Changing an antibody Fv against a DUF2384 domain-containing protein

Target, a DUF2384 domain-containing protein from Gammaproteobacteria: MSHYSQQEREQLATLVMGVLNDWNIREEYQITLLGLPEETATRELTKFSRGKALPDDDDLLQRAVHLIGIQHALHVVFPLNPKMPGFWLTTRNRFFRGQPLTVMLEEGLNGMDRVWRHLDCTRNWE

Starting Fv, numbered sequentially along each chain: VH: QVQLVESGGNVVQPGRSLRLSCTASGFLSFLDVEHWVRQAPDKGLEWVAIIKYGLNKKFYADSVKGRFTISRDNSKDTLYLQMNSLRAEDTAVYYCAKGPSPFSPYDGMDVWGQGTTVTVSS VL: DIQMTQSPSTLSASVGDRVTITCRASQSVSSYLAWYQQKPGKAPKLLIYKASSLQSGVPSRFSGSGSGTEFTLTISGLQPDDFATYYCQQSYSGPTFGQGTKVEIK

All structures and outcomes here are model predictions, and none has been checked by experiment.

1. Q: What does VH N56K do in CDR-H2? A: Predicted binding is about the same, so the starting design remains the current lead. The asparagine rests against target H3, whereas the lysine forms a salt bridge with target D58. One contact seems simply to replace another.

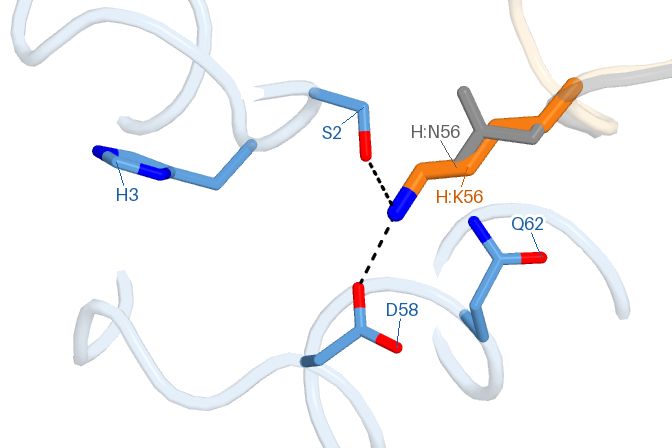
VH N56K near target H3, D58 and Q62, with the old side chain gray, the new one orange and target residues blue. Only one of the repeated predictions is pictured each time, with dashes for its possible hydrogen bonds; some don't hold up in repeat predictions, and the text doesn't count them.

2. Q: How do VH L31F (CDR-H1) and F103I (CDR-H3) fare together? A: Predicted binding is much weaker. In the current lead, VH L31 touches target L12, and VH F103 covers a helical patch of target V65, I68, G69 and W116. The mutant cannot be placed reliably. Either change might spoil a close hydrophobic fit.

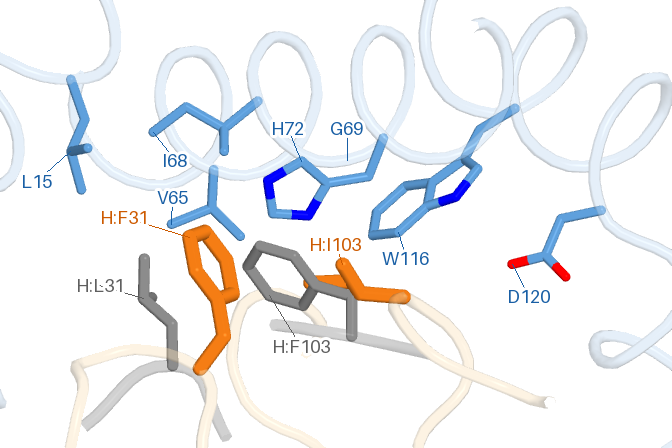
VH F103I and L31F with target L15, V65, I68 and W116.

3. Q: What follows from VH K52D (CDR-H2), VH S101Q (CDR-H3) and VL Y92W (CDR-L3)? A: Predicted affinity decreases. The original residues hydrogen-bond to the target's T122 backbone, H72 and W125, respectively. Reversing a charge and enlarging two side chains could disturb these bonds, but the mutant's position is too uncertain to tell.

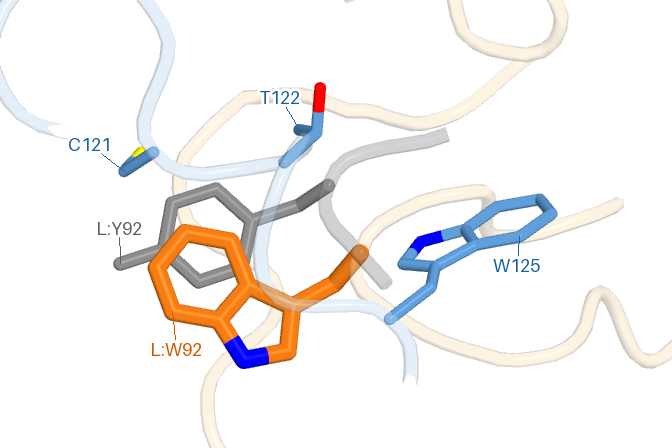
VL Y92W beside target C121, T122 and W125.

4. Q: What about VH F30Y in CDR-H1 with L55S and N56A in CDR-H2? A: The predicted effect is strongly negative, and no dependable pose emerges. In the current lead, VH F30 lies against target Y4, E8, Q11 and L12, and VH L55 against target V65, W116 and R123. Adding hydroxyls at these greasy contacts may be costly, and alanine may also give up the contact with target H3.

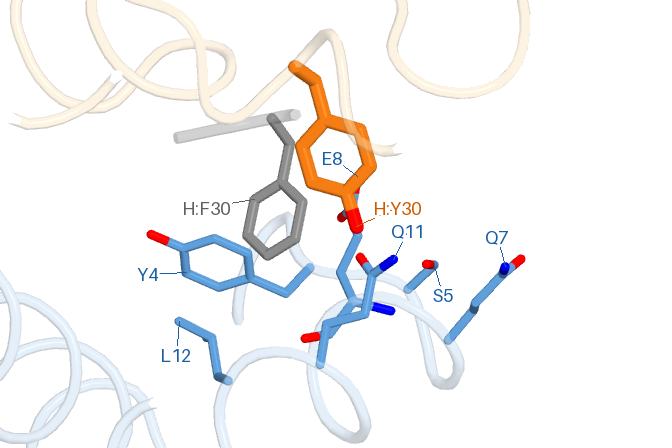
VH F30Y, laid onto the earlier design's pose, near target Y4, E8, Q11 and L12.

5. Q: How does VH F103A combine with VL Y32F (CDR-L1) and P95N (CDR-L3)? A: This mutant is expected to be a much weaker binder, with no reliable placement. Alanine removes the ring covering the target's V65 and W116 patch, a plausible cause. However, the VL changes also alter residues touching target C121 and W125.

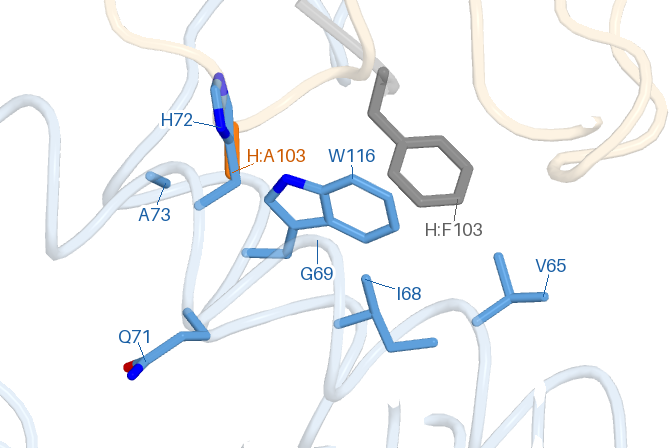
VH F103A, laid onto the earlier design's pose, near target V65, I68 and W116.

6. Q: What happens with VH P105L in CDR-H3? A: Predicted binding is stronger, and this becomes the current lead. Proline touches target T122 and W125, and leucine keeps only W125. Meanwhile, VH W47 reaches target W125 and VL Y32 reaches target T122. Removing proline's constraint may let neighbors settle closer, although VH K52 now approaches the like-charged target R123.

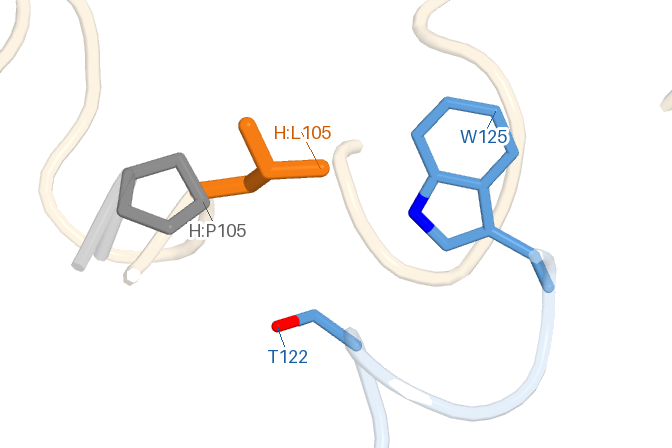
VH P105L beside target T122 and W125.

7. Q: What do VH S101T and VL S93N (CDR-L3) do? A: Predicted affinity is essentially unchanged, and neither is kept. Threonine loses the serine's contact with target H72, while asparagine still leans on target W125. VH Y106 also leaves target V76. The lost contacts appear to contribute little.

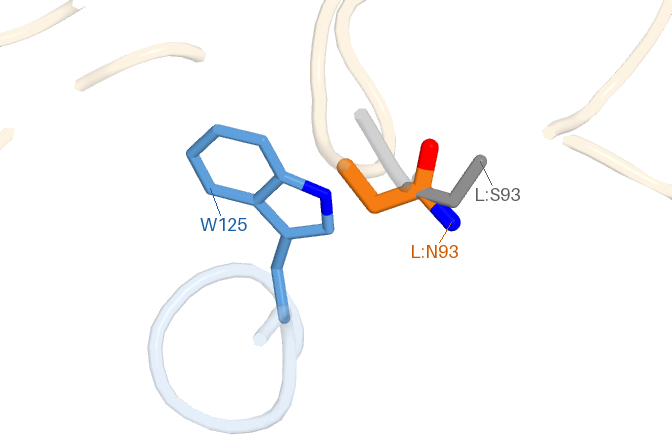
VL S93N beside target W125.

8. Q: How do VH P102I and Y106G fare in CDR-H3? A: They are predicted to strengthen binding, and both join the current lead. Isoleucine trades proline's contact with target H72 for a graze of target V65. Glycine gives up tyrosine's contacts with target V76, D120 and T122, and VH L105 leaves target W125. In return, VH F103 reaches target H72, and VH N56 hydrogen-bonds to target H3. A more flexible loop may seat the phenylalanine better, though neither change is tested alone.

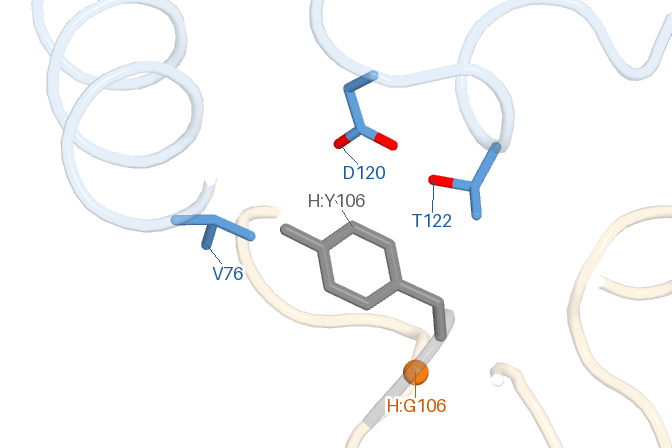
VH Y106G near target V76, D120 and T122.

9. Q: What does VH F30I do? A: Predicted affinity decreases. The smaller side chain keeps target Y4 and L12 but loses E8 and Q11. Backbone hydrogen bonds from VH Y53 and G54 to target H3, Y4 and Q62 also disappear. In this setting, the new contacts nearby apparently fail to compensate.

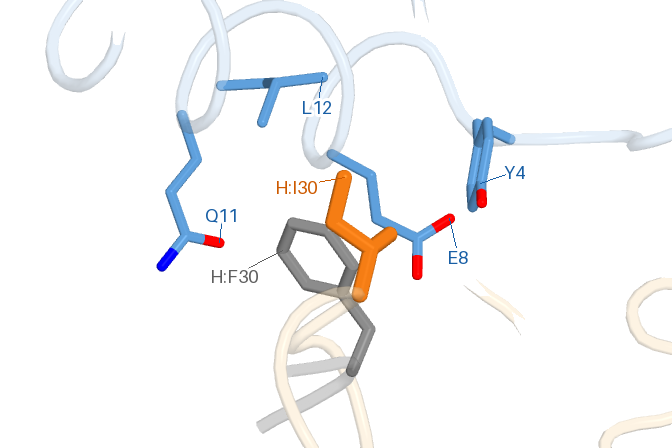
VH F30I among target Y4, E8, Q11 and L12.

10. Q: And VH I50P in CDR-H2? A: It is predicted to weaken binding sharply. Proline sits more fully against target W125 than isoleucine does, and VH K52 gains that contact as VL S93 loses it. These contacts do not explain the drop; proline may distort the strand supporting the loop.

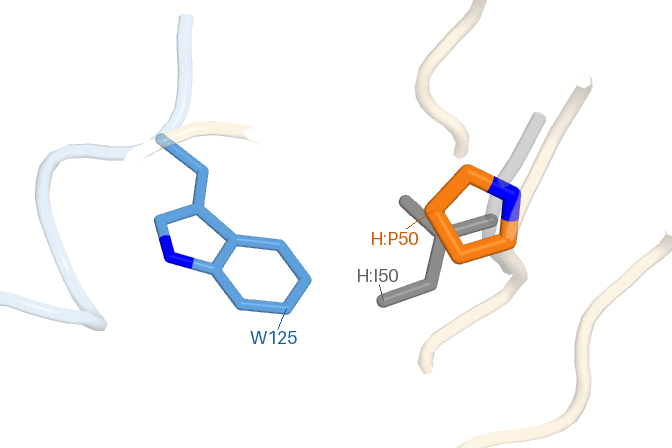
VH I50P beside target W125.

11. Q: What comes of VH F59L in CDR-H2? A: The predicted effect is neutral, so the current lead keeps phenylalanine. Both side chains lie against target W125 and E126, suggesting that this loop contact needs hydrophobic bulk but no aromatic ring.

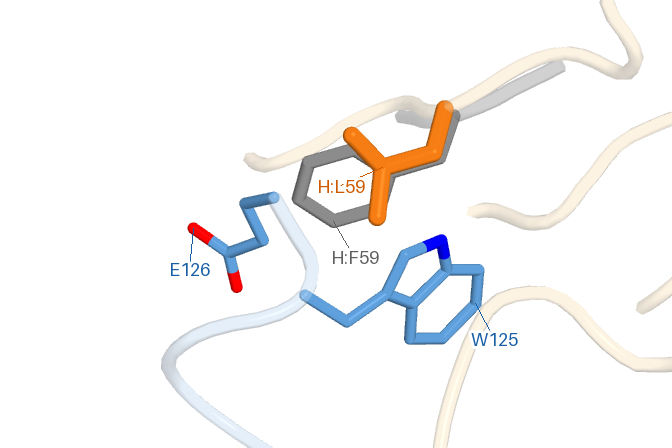
VH F59L beside target W125 and E126.

12. Q: How does VH F30E fare? A: Predicted binding is far weaker. Glutamate loses target Q11 and L12 and puts a negative charge beside target E8, while VH Y53 loses its hydrogen bonds to target H3. Repulsion and lost hydrophobic contact probably outweigh the new hydrogen bonds to target E8.

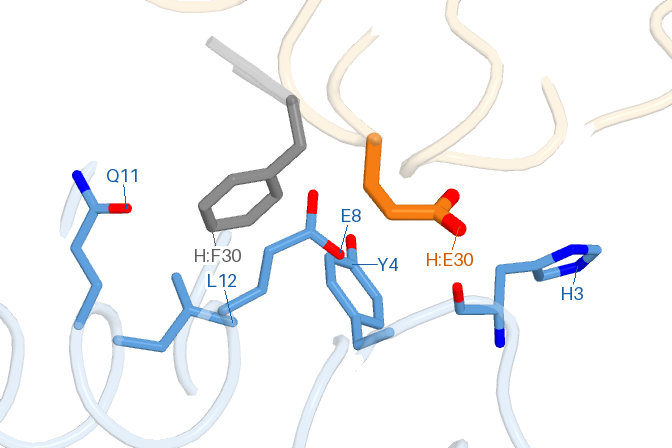
VH F30E among target H3, Y4, E8, Q11 and L12.

13. Q: What happens when VH F30I comes with V33A (CDR-H1) and Y53D (CDR-H2)? A: Predicted affinity increases, and all three enter the current lead. VH I30 touches target Y4, L12 and V65, while VH L28 and S29 take over target E8 through packing and hydrogen bonds, respectively. VH D53 hydrogen-bonds to target Y4, replacing tyrosine's bonds to target H3. Neither residue at VH 33 makes steady contact. Since VH F30I alone is unfavorable, its companions probably allow a different fit.

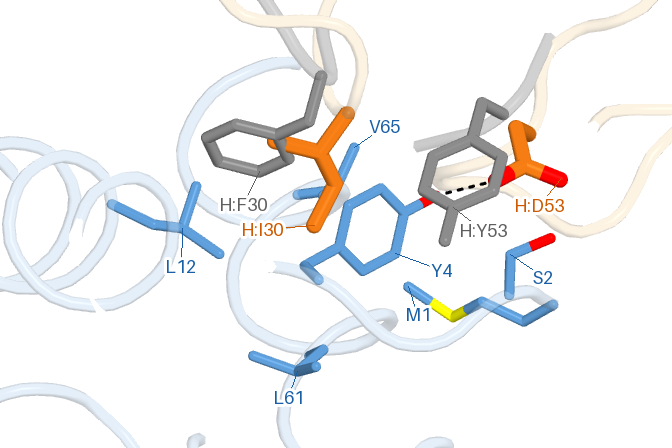
VH F30I and Y53D near target Y4, L12 and V65, with the old binder laid onto the new pose.

14. Q: What about VH L28F (CDR-H1) with VL S91R and Y92F (CDR-L3)? A: The predicted effect is negative. VH F28 only brushes target E8, and the new VL residues only skim the target around C121, T122 and W125. VH S29 loses a hydrogen bond to target E8, and VH L31 leaves target L12. This loosening may outweigh a new salt bridge between VH K57 and target D113.

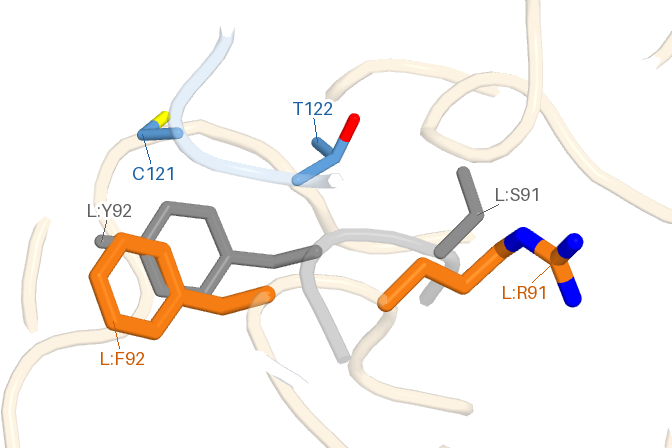
VL Y92F and S91R near target C121 and T122.

15. Q: What does the reversion VH D53Y do? A: The mutant is expected to be a far weaker binder. Tyrosine loses aspartate's hydrogen bond to target Y4 and hardly touches target H3 or Y4. VH S29 also loses its backbone bond to target E8, and VH L31 leaves target V65. This single change shows that aspartate matters in this background, perhaps as a compact hydrogen-bond acceptor.

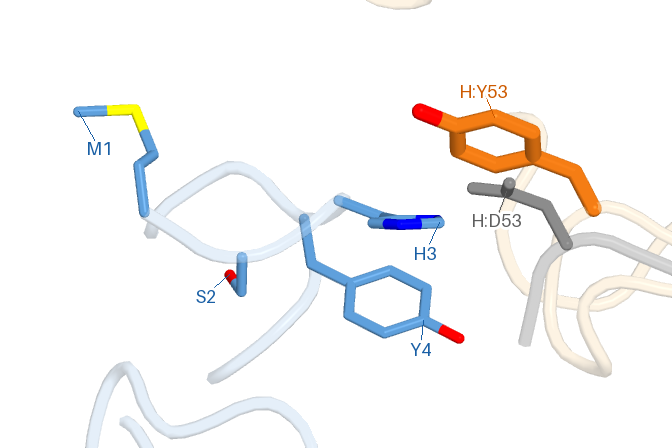
VH D53Y near target H3 and Y4.

16. Q: How do VH L28P, L31D and D53S fare together? A: Predicted affinity decreases steeply, and the pose is uncertain. In the current lead, these positions meet target E8, L12 and V65, and Y4, respectively. Aspartate would put charge against hydrophobic residues, proline could bend the loop, and serine may not reach target Y4. Their effects cannot be separated.

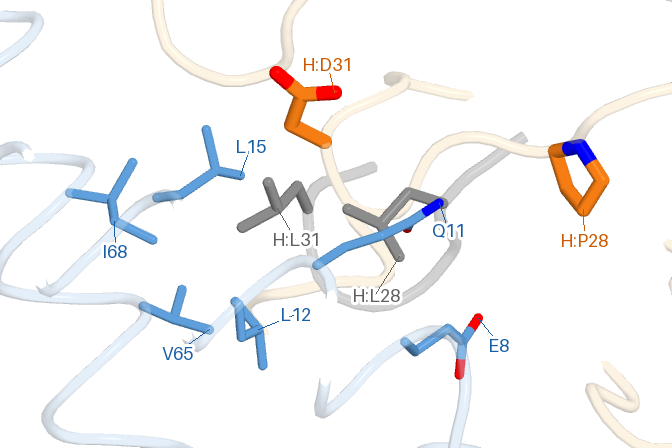
VH L31D and L28P near target E8, L12 and V65.

17. Q: What follows from VH S29H and I30S in CDR-H1? A: Predicted binding is weaker. Histidine loses serine's hydrogen bonds to target E8. VH S30 bonds to target E8 and H3 but gives up isoleucine's contacts with target L12 and V65, and VH D53 loses its bond to target Y4. The added polar contacts seem a poor exchange.

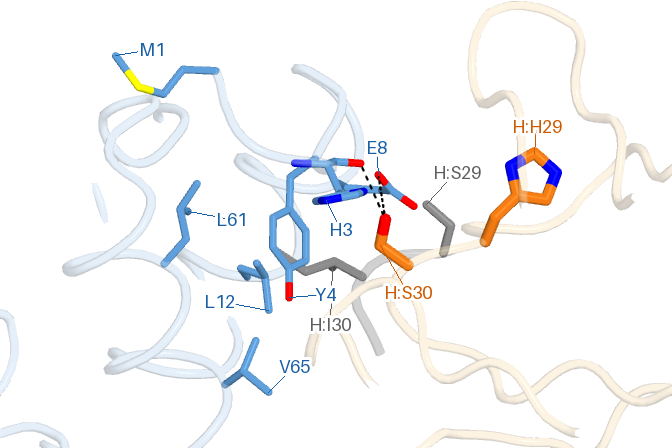
VH I30S and S29H near target Y4, E8, L12 and V65.

The best design is mutant 13, carrying VH F30I, V33A, Y53D, P102I, P105L and Y106G. Its interface is modelled with confidence, and its predicted binding is much stronger than that of the starting design.

Final sequence: VH: QVQLVESGGNVVQPGRSLRLSCTASGFLSILDAEHWVRQAPDKGLEWVAIIKDGLNKKFYADSVKGRFTISRDNSKDTLYLQMNSLRAEDTAVYYCAKGPSIFSLGDGMDVWGQGTTVTVSS VL: DIQMTQSPSTLSASVGDRVTITCRASQSVSSYLAWYQQKPGKAPKLLIYKASSLQSGVPSRFSGSGSGTEFTLTISGLQPDDFATYYCQQSYSGPTFGQGTKVEIK

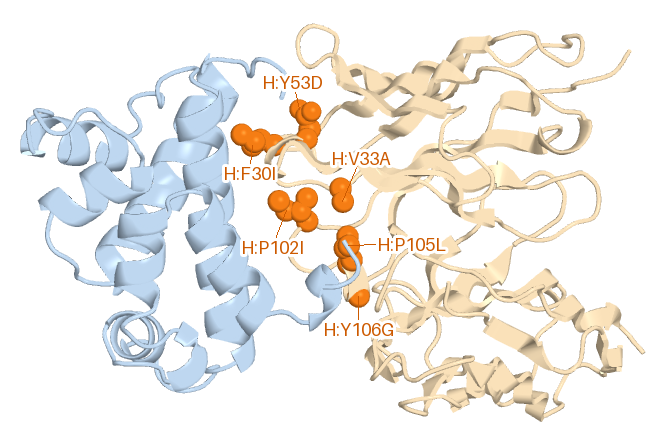
The whole final complex, with the target pale blue, the binder pale orange and side chains differing from the start as orange spheres.

What does this target want? The predictions favor hydrophobic cover for its helices: VH I30 and L31 on target L12 and V65, VH L55 on target V65, H66 and W116, and VH F103 on target I68, G69, H72 and W116. Evidence for VH L31, L55 and F103 comes only from contacts and combined changes. In the final arrangement, the predictions also favor small hydrogen-bonding side chains, with VH S29 at target E8 and VH D53 at target Y4. Target W125 accepts either phenylalanine or leucine at VH 59, and CDR-H3 does better with leucine at VH 105 and the VH I102 and G106 pair.

The models argue against negative charge at VH 30, proline at VH 50, tyrosine at VH 53 once VH I30 and A33 are present, and trading hydrophobic contact for extra hydrogen bonds.